The target is a DUF5615 family PIN-like protein from Cyclobacteriaceae.

Target sequence: MKILIDENLSWRIKKYFVNTIDEIKHVSDVKLLNSPDQDIWNWAKNHKYDILTKDTDFYFLSSFYGCPPKIIRLNVGNLSTNLIVEKIFINFDTIESFLNQKDDCYLDIF

Starting nanobody, numbered sequentially along the chain: EVQLVESGGGVVQPGGSLRLSCVASRILVEDHNIAWYRQTPGNQRDWLATINGDDITVYADSVKGRFTVSRDNAKNTVYLQMNSLRPEDTALYYCRDLKTSYWGQGTLVTVSS

Predicted structure:
């Protein structure tokens, strides 16, 4: 499991998952901060990362090109980092199952 | 290869306390995220709490203030201290290594008069 966190989520999320996710990076770790969505998409595809994001920026890319990369969208408001982390743990089985399936390329978590 | 063994379940009255243990082998609990879950018949397993190697803990809202997760690295064990138990806490309790997705076999907690 290799996850790239988009800029609309805090880099502080990483510390909660270092022992869970094989590789977790934020767009700031790979010089993609403020980059166009297409560049983030292409980087994730080429490096075999899936994307974790808070908004709809990748929906159309996923619809047109499919996966890889898979897109995990947290459909949440302005939650604290701790509450976002709780949301991920609550949905961990769903996320893990989604990432291991070949059929779906976009997961929307409420 | 990885094994997690839960223990400490039993029958307790409402308002009582129990401490569950999750003993690991073939992994070091200080290098993994260990989570506690519970399951009632006919339902999915519900996440309760996680502890990582840096003692960072996260709790589900339903158990905050009543349950505490902790780790003893010398015994390679993660604990769930459950206080102020309610009948709705009756469930099969599992520990899980989130890195390998290995589950323990579960320990039964019954909260009943």
């Amino acid at each position: 499991m290799k996850i790239l966190i988009d800029e609309n989520l805090s880099w502080r999320i990483k510390k909660y998952f270092v022992n869970t996710i094989d590789e977790i990076k934020h767009v700031s770790d790979v010089k993609l901060l403020n980059s166009p969505d297409q560049d983030i998409w292409n980087w994730a595809k080429n490096h075999k990362y899936d994307i974790l994001t808070k908004d709809t920026d990748f929906y159309f890319l996923s619809s047109f090109y499919g996966c890889p990369p898979k897109i995990i969208r947290l459909n949440v408001g302005n939650l604290s980092t701790n509450l976002i982390v709780e949301k991920i743990f609550i949905n961990f089985d769903t996320i893990e199952s989604f990432l291991n399936q070949k059929d779906d390329c976009y997961l929307d978590i409420f | 290869e990885v094994q997690l063994v839960e223990s400490g379940g039993g029958v307790v009255q409402p308002g009582g306390s129990l401490r569950l243990s999750c003993v690991a082998s073939r992994i070091l609990v200080e290098d993994h995220n260990i989570a506690w879950y519970r399951q009632t018949p006919g339902n999915q397993r519900d996440w309760l709490a996680t502890i990582n190697g840096d003692d960072i803990t996260v709790y589900a809202d339903s158990v905050k203030g009543r349950f505490t997760v902790s780790r003893d690295n010398a015994k390679n064990t993660v604990y769930l201290q459950m206080n102020s138990l309610r009948p709705e806490d009756t469930a099969l309790y599992y520990c899980r290594d989130l890195k390998t997705s290995y589950w323990g076999q579960g320990t039964l907690v019954t909260v009943s008069s």

Every structure and binding change here is a computational prediction, and none has been measured.

## Trial 1: Val58

Compared with the starting design, our first reference, the binder carrying V58P shows a predicted loss of affinity. Valine and proline at this CDR2 position both rest against the target's Tyr16, Val85 and Phe89. With the contacts unchanged, we might suspect proline's constraint on the backbone.

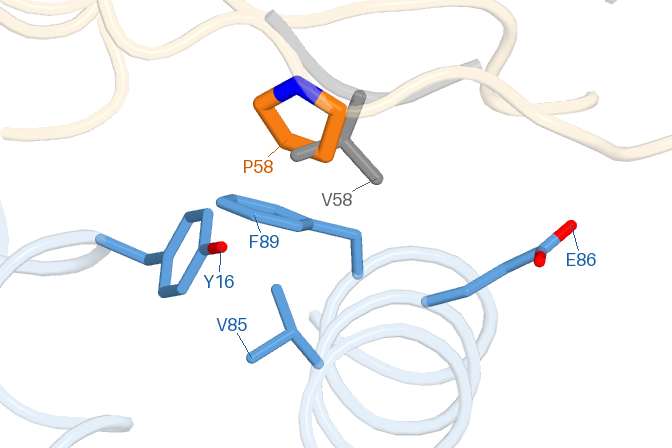
V58P near target Tyr16, Val85, Glu86 and Phe89, with the old side chain gray, the new one orange and target residues blue. Throughout, dashed lines are the polar contacts of just the one model drawn; the text goes by what most predictions agree on, which may be fewer bonds.

## Trial 2: Asp31

The replacement D31G falls far behind the reference in predicted binding. Asp31, in CDR1, makes a backbone hydrogen bond with the target's Asn19. The glycine variant cannot be placed reliably on the target, perhaps because the loop becomes too flexible.

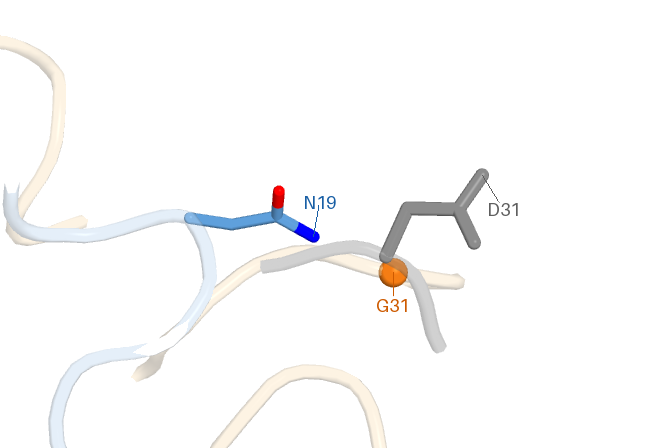
D31G beside target Asn19.

## Trial 3: Leu98

If we make L98V, the binder is expected to bind much less strongly. Leu98, in CDR3, nestles against the target's Thr20, Phe89 and Phe92. With valine, no trustworthy complex emerges. It is also hydrophobic, but may be too short to fill the space.

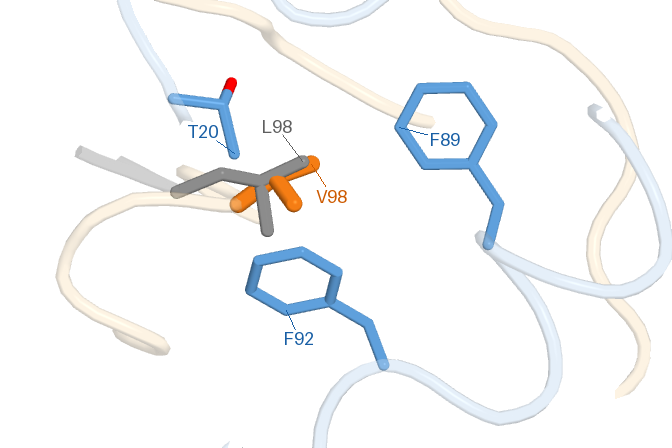
L98V with target Thr20, Phe89 and Phe92.

## Trial 4: Asn52

It would seem that N52A leaves predicted affinity higher. Asn52, in CDR2, hydrogen-bonds to the backbone of the target's Lys15, whereas alanine only grazes the target's Tyr16. So we give up a hydrogen bond and still gain, possibly because a smaller side chain fits more easily. N52A joins the reference.

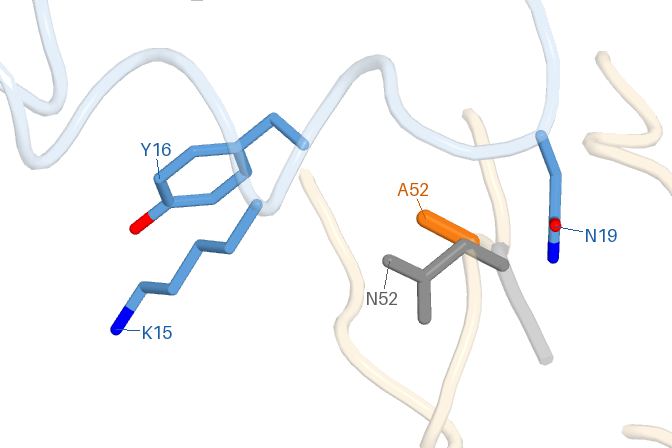
N52A near target Lys15, Tyr16 and Asn19.

## Trial 5: Tyr59

In this binder, Y59L hardly alters computed binding. Tyrosine and leucine at this CDR2 position both merely brush the target's Glu86, so there seems little to gain or lose. We keep tyrosine.

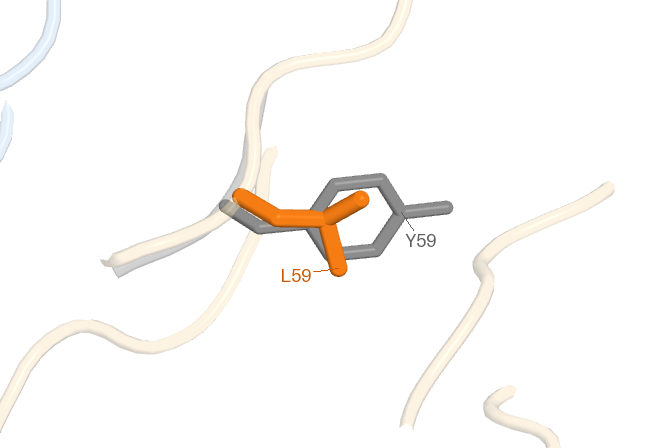
Y59L, with no target residue close enough to draw.

## Trial 6: Leu98

Relative to the reference, the binder carrying L98Q loses predicted affinity. Glutamine still reaches the target's Phe89 and Phe92 but misses Thr20. Its polar amide is probably a poorer partner for those aromatic rings than leucine's hydrocarbon tip.

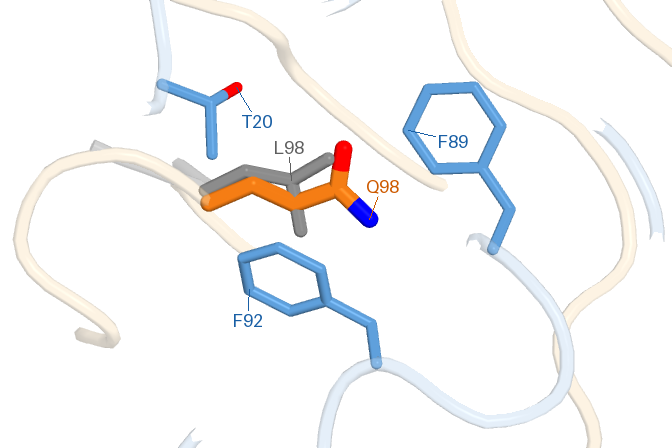
L98Q with target Thr20, Phe89 and Phe92.

## Trial 7: Asn33

The replacement N33G outperforms the reference in the prediction. Asn33, in CDR1, lies against the target's Asn19 and Thr20, hydrogen-bonding to Thr20 and the backbone of Tyr16. Glycine instead pairs backbone to backbone with Asn19.

The binder's Glu30 also gains a backbone hydrogen bond with target Asn19, and its Gly53 pairs with the main chain of target Val18. Removing the side chain apparently lets the backbones approach. We carry N33G forward alongside N52A.

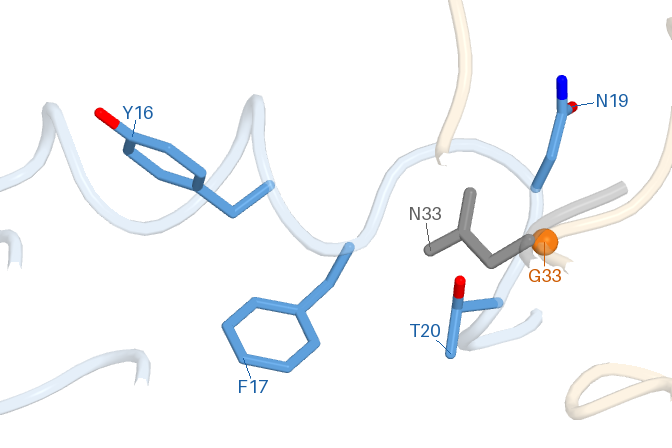
N33G beside target Tyr16, Phe17, Asn19 and Thr20.

## Trial 8: Ala52

If we introduce A52Y, predicted binding becomes far weaker. Alanine now lightly touches the target's Tyr16 and Val18, and the tyrosine variant finds no dependable binding position. Since alanine also beat asparagine, the likely lesson is that room here is scarce.

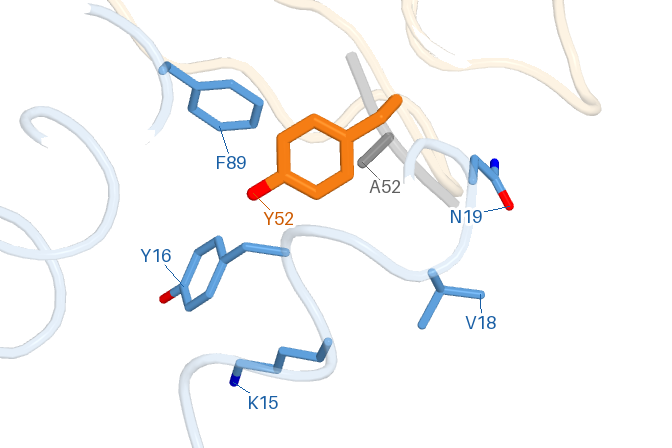
A52Y among target Lys15, Tyr16, Val18, Asn19 and Phe89.

## Trial 9: Thr50

T50P appears to leave modelled affinity much lower. Both residues at this CDR2 position contact the target's Phe89. The binder's Val58 gains contact with target Glu86, but its Gly53 loses the backbone bond to target Val18. Proline, which lacks a backbone NH, may distort the strand leading into the loop.

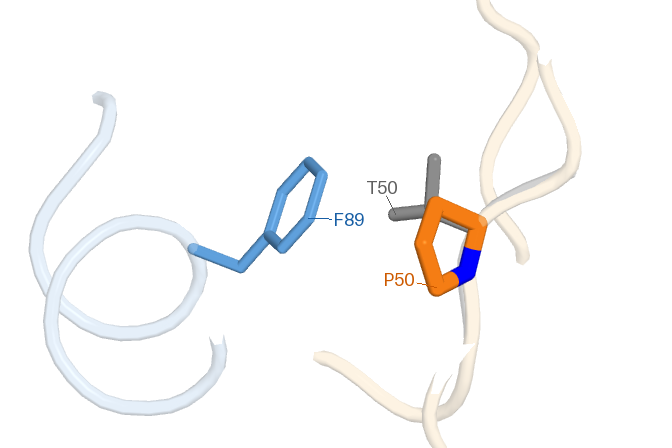
T50P against target Phe89.

## Trial 10: His32

In this binder, H32M boosts predicted binding. Histidine and methionine at this CDR1 position both just skim the target's Asn19, and the changes appear in CDR3. There, Arg96 regains a contact it had at the start with target Phe92, while Lys99 gains a backbone-to-backbone bond with target Thr20 and leans on target Ile21. Methionine may act indirectly, by helping the loops settle. H32M enters the reference.

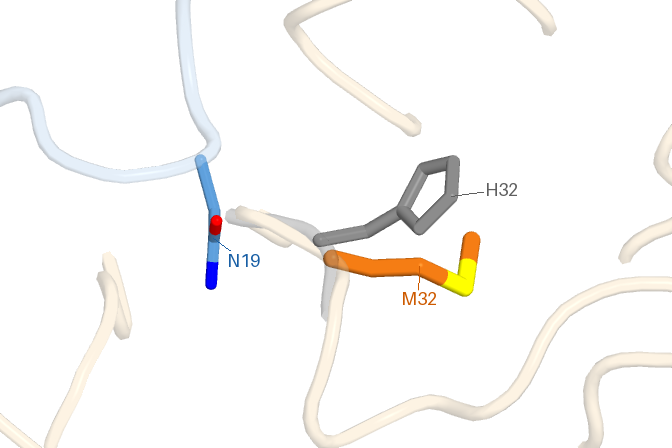
H32M near target Asn19.

## Trial 11: Leu98

Against the reference, the binder carrying L98H shows a large predicted loss of affinity. Histidine retains leucine's target partners, Thr20, Phe89 and Phe92, and the binder's Asp61 gains a backbone hydrogen bond with target Glu86. But the contacts that Arg96 and Lys99 just acquired disappear. A flat, polar ring probably fits poorly enough to unsettle CDR3.

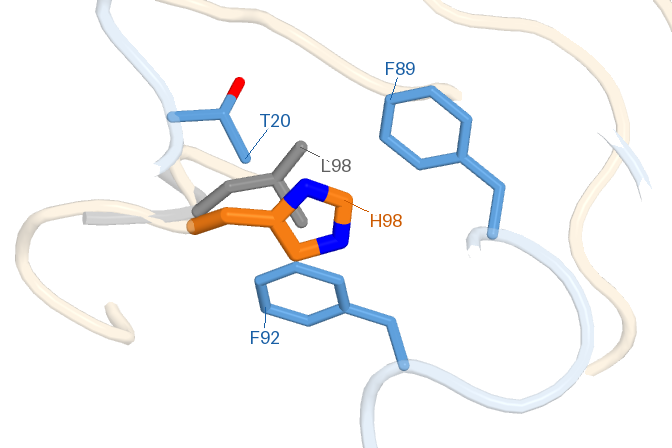
L98H with target Thr20, Phe89 and Phe92.

## Trial 12: Gly33

The replacement G33A underperforms the reference in computed binding. Alanine touches the target's Asn19 and Thr20 but gives up the backbone pairing with Asn19. The binder's Lys99 gains a salt bridge to target Asp22 while losing its Thr20 backbone bond and Ile21 contact. Even a methyl group seems to hold the chains apart.

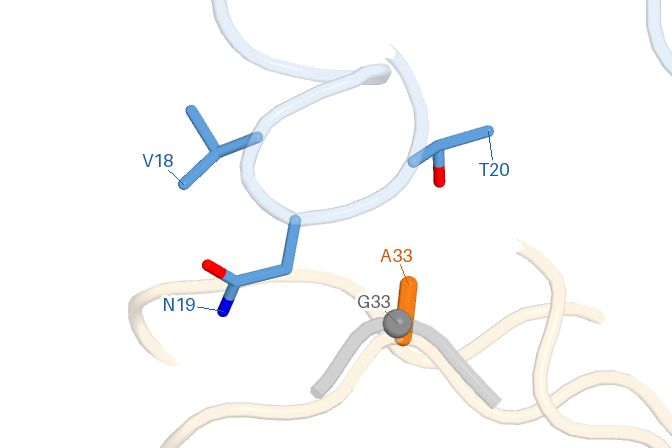
G33A beside target Val18, Asn19 and Thr20.

## Trial 13: Asp31

If we make D31N, the binder is expected to bind about as strongly. By now Asp31 has only marginal contact with the target's Asn19, and asparagine does likewise. The negative charge looks dispensable, although the reference keeps aspartate.

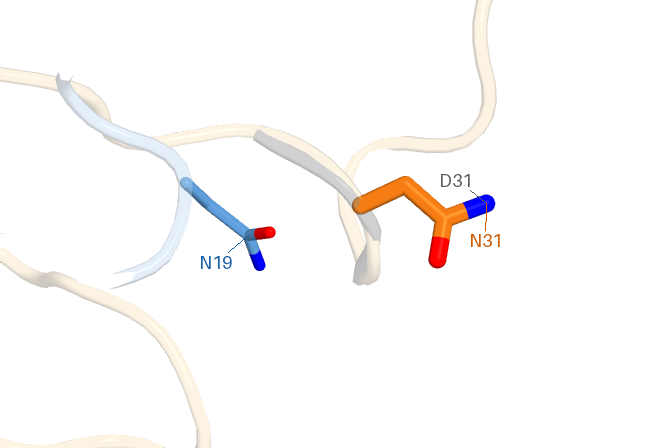
D31N beside target Asn19.

## Trial 14: Tyr59

It would seem that Y59F leaves predicted affinity about where it was. Removing the hydroxyl preserves the same glancing contact with the target's Glu86. As with leucine, this suggests a peripheral position, and tyrosine stays.

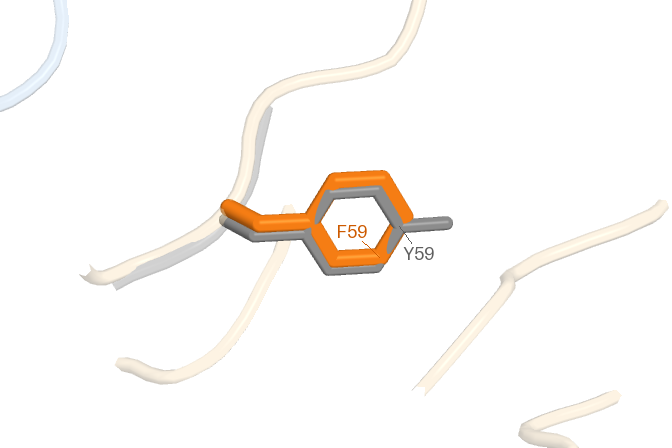
Y59F, with no target residue near enough to show.

## Trial 15: Arg96

In this binder, R96H reduces modelled binding. Arginine lies against the target's Phe92 and forms salt bridges with Asp93 and Glu96. Histidine, shorter and mostly uncharged, scarcely reaches Asp93, and the binder's Lys99 loses contact with target Asn19. This acidic patch appears to need both reach and positive charge.

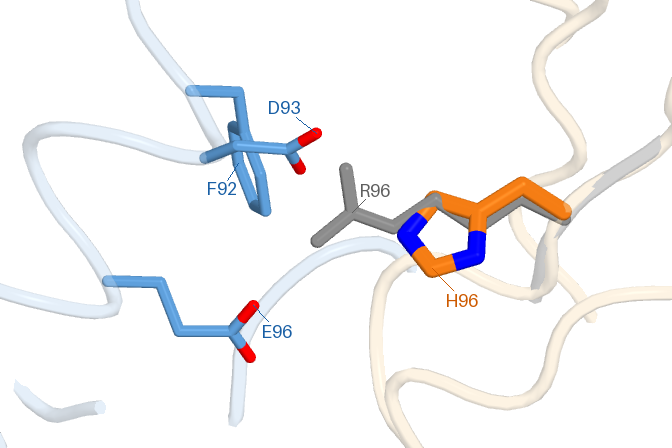
R96H facing target Phe92, Asp93 and Glu96.

## Trial 16: Val58

Compared with the reference, the binder carrying V58D suffers a steep drop in predicted affinity. Valine covers the target's Val85 and Phe89, while the aspartate variant yields no convincing complex. Burying a carboxylate on this hydrophobic patch, near the target's negative Glu86, would plausibly be costly.

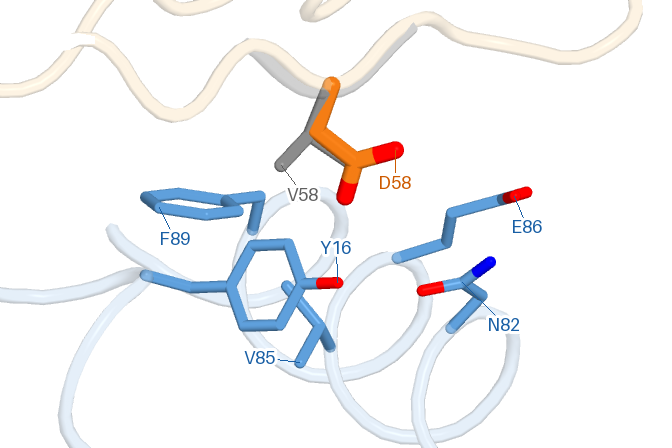
V58D, laid onto the earlier design's pose, near target Tyr16, Asn82, Val85, Glu86 and Phe89.

## Trial 17: Ile56

The replacement I56F trails the reference in predicted binding. Both side chains at this CDR2 position sit against the target's Lys15 and Tyr16, but the binder's Lys99 loses touch with target Ile21. The larger ring may shift the binder, though the local contacts offer no clear explanation.

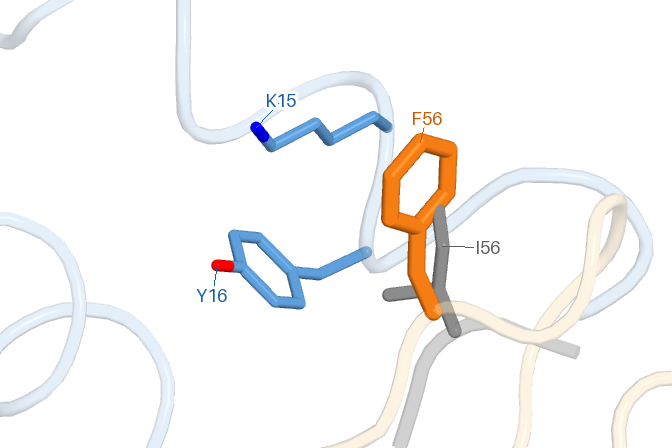
I56F against target Lys15 and Tyr16.

## Trial 18: Gly33

If we introduce G33L, binding is predicted to be far weaker. Leucine meets the target's Thr20 at the expense of the backbone pairing with Asn19. Although the binder's Met32 gains a backbone bond to target Asn19, its Gly53, Arg96 and Leu98 lose contact with target Val18, Phe92 and Thr20, respectively. Leucine looks like a bigger wedge than alanine.

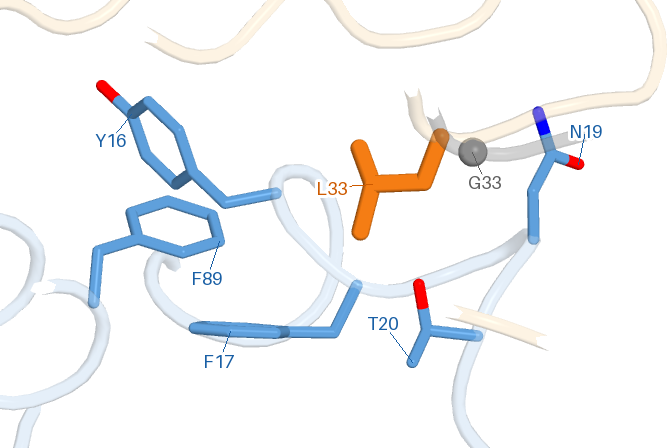
G33L among target Tyr16, Phe17, Asn19, Thr20 and Phe89.

## Trial 19: Gly53

G53F appears to leave computed affinity lower. In CDR2, phenylalanine trades glycine's backbone bond with the target's Val18 for side-chain packing there. The binder's Asp31 gains a backbone bond to target Asn19, and its Lys99 rests on target Thr20. However, Gly33 and Lys99 lose their main-chain pairings, and Lys99 its contact with target Ile21. Again, bulk seems to disrupt the close backbone fit.

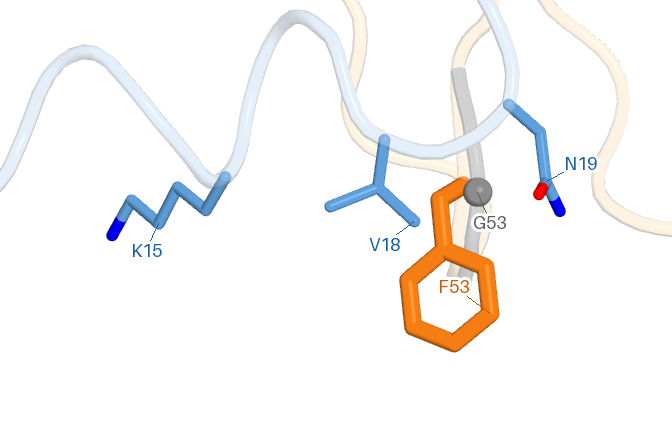
G53F near target Lys15, Val18 and Asn19.

## What this target wants

The best design comes from trial 10 and carries H32M, N33G and N52A. It has a confidently modelled interface and is predicted to bind far better than the start.

Final sequence: EVQLVESGGGVVQPGGSLRLSCVASRILVEDMGIAWYRQTPGNQRDWLATIAGDDITVYADSVKGRFTVSRDNAKNTVYLQMNSLRPEDTALYYCRDLKTSYWGQGTLVTVSS

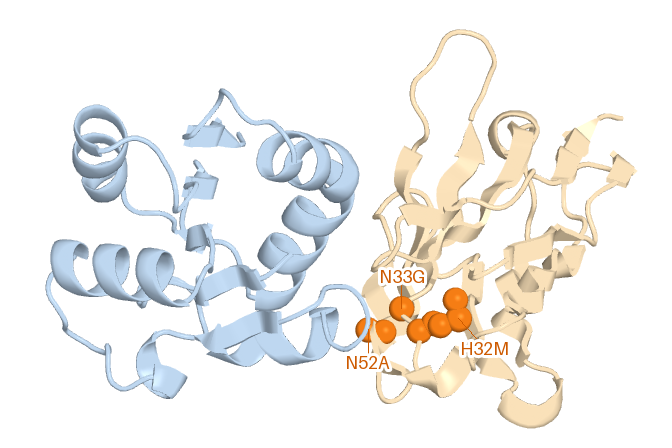
The final complex, with the target pale blue, the binder pale orange and side chains that differ from the start as orange spheres.

Along the target's loop from Val18 to Ile21, the predictions favor close backbone contact: glycine at binder positions 33 and 53, alanine at 52, and main-chain pairing from Lys99. Methionine at 32 seems to help indirectly.

On the target's helices, they favor well-fitted hydrophobic side chains: binder Leu98 against Phe89 and Phe92, Val58 against Val85 and Phe89, and Ile56 against Lys15 and Tyr16. The target's Asp93 and Glu96 suit the long, positive arginine at binder position 96. The binder's Trp47 also covers target Phe89 and Ile90, while its Lys64 and Ser101 engage target Glu86 and Glu96, respectively, though no trial tests these residues.

The predictions argue against bulk at binder positions 33, 52, 53 and 56, proline at 50 or 58, aspartate at 58, and shorter or polar substitutes for Leu98. Position 59 tolerates leucine and phenylalanine, and position 31 accepts asparagine, although glycine there fares poorly in the starting design.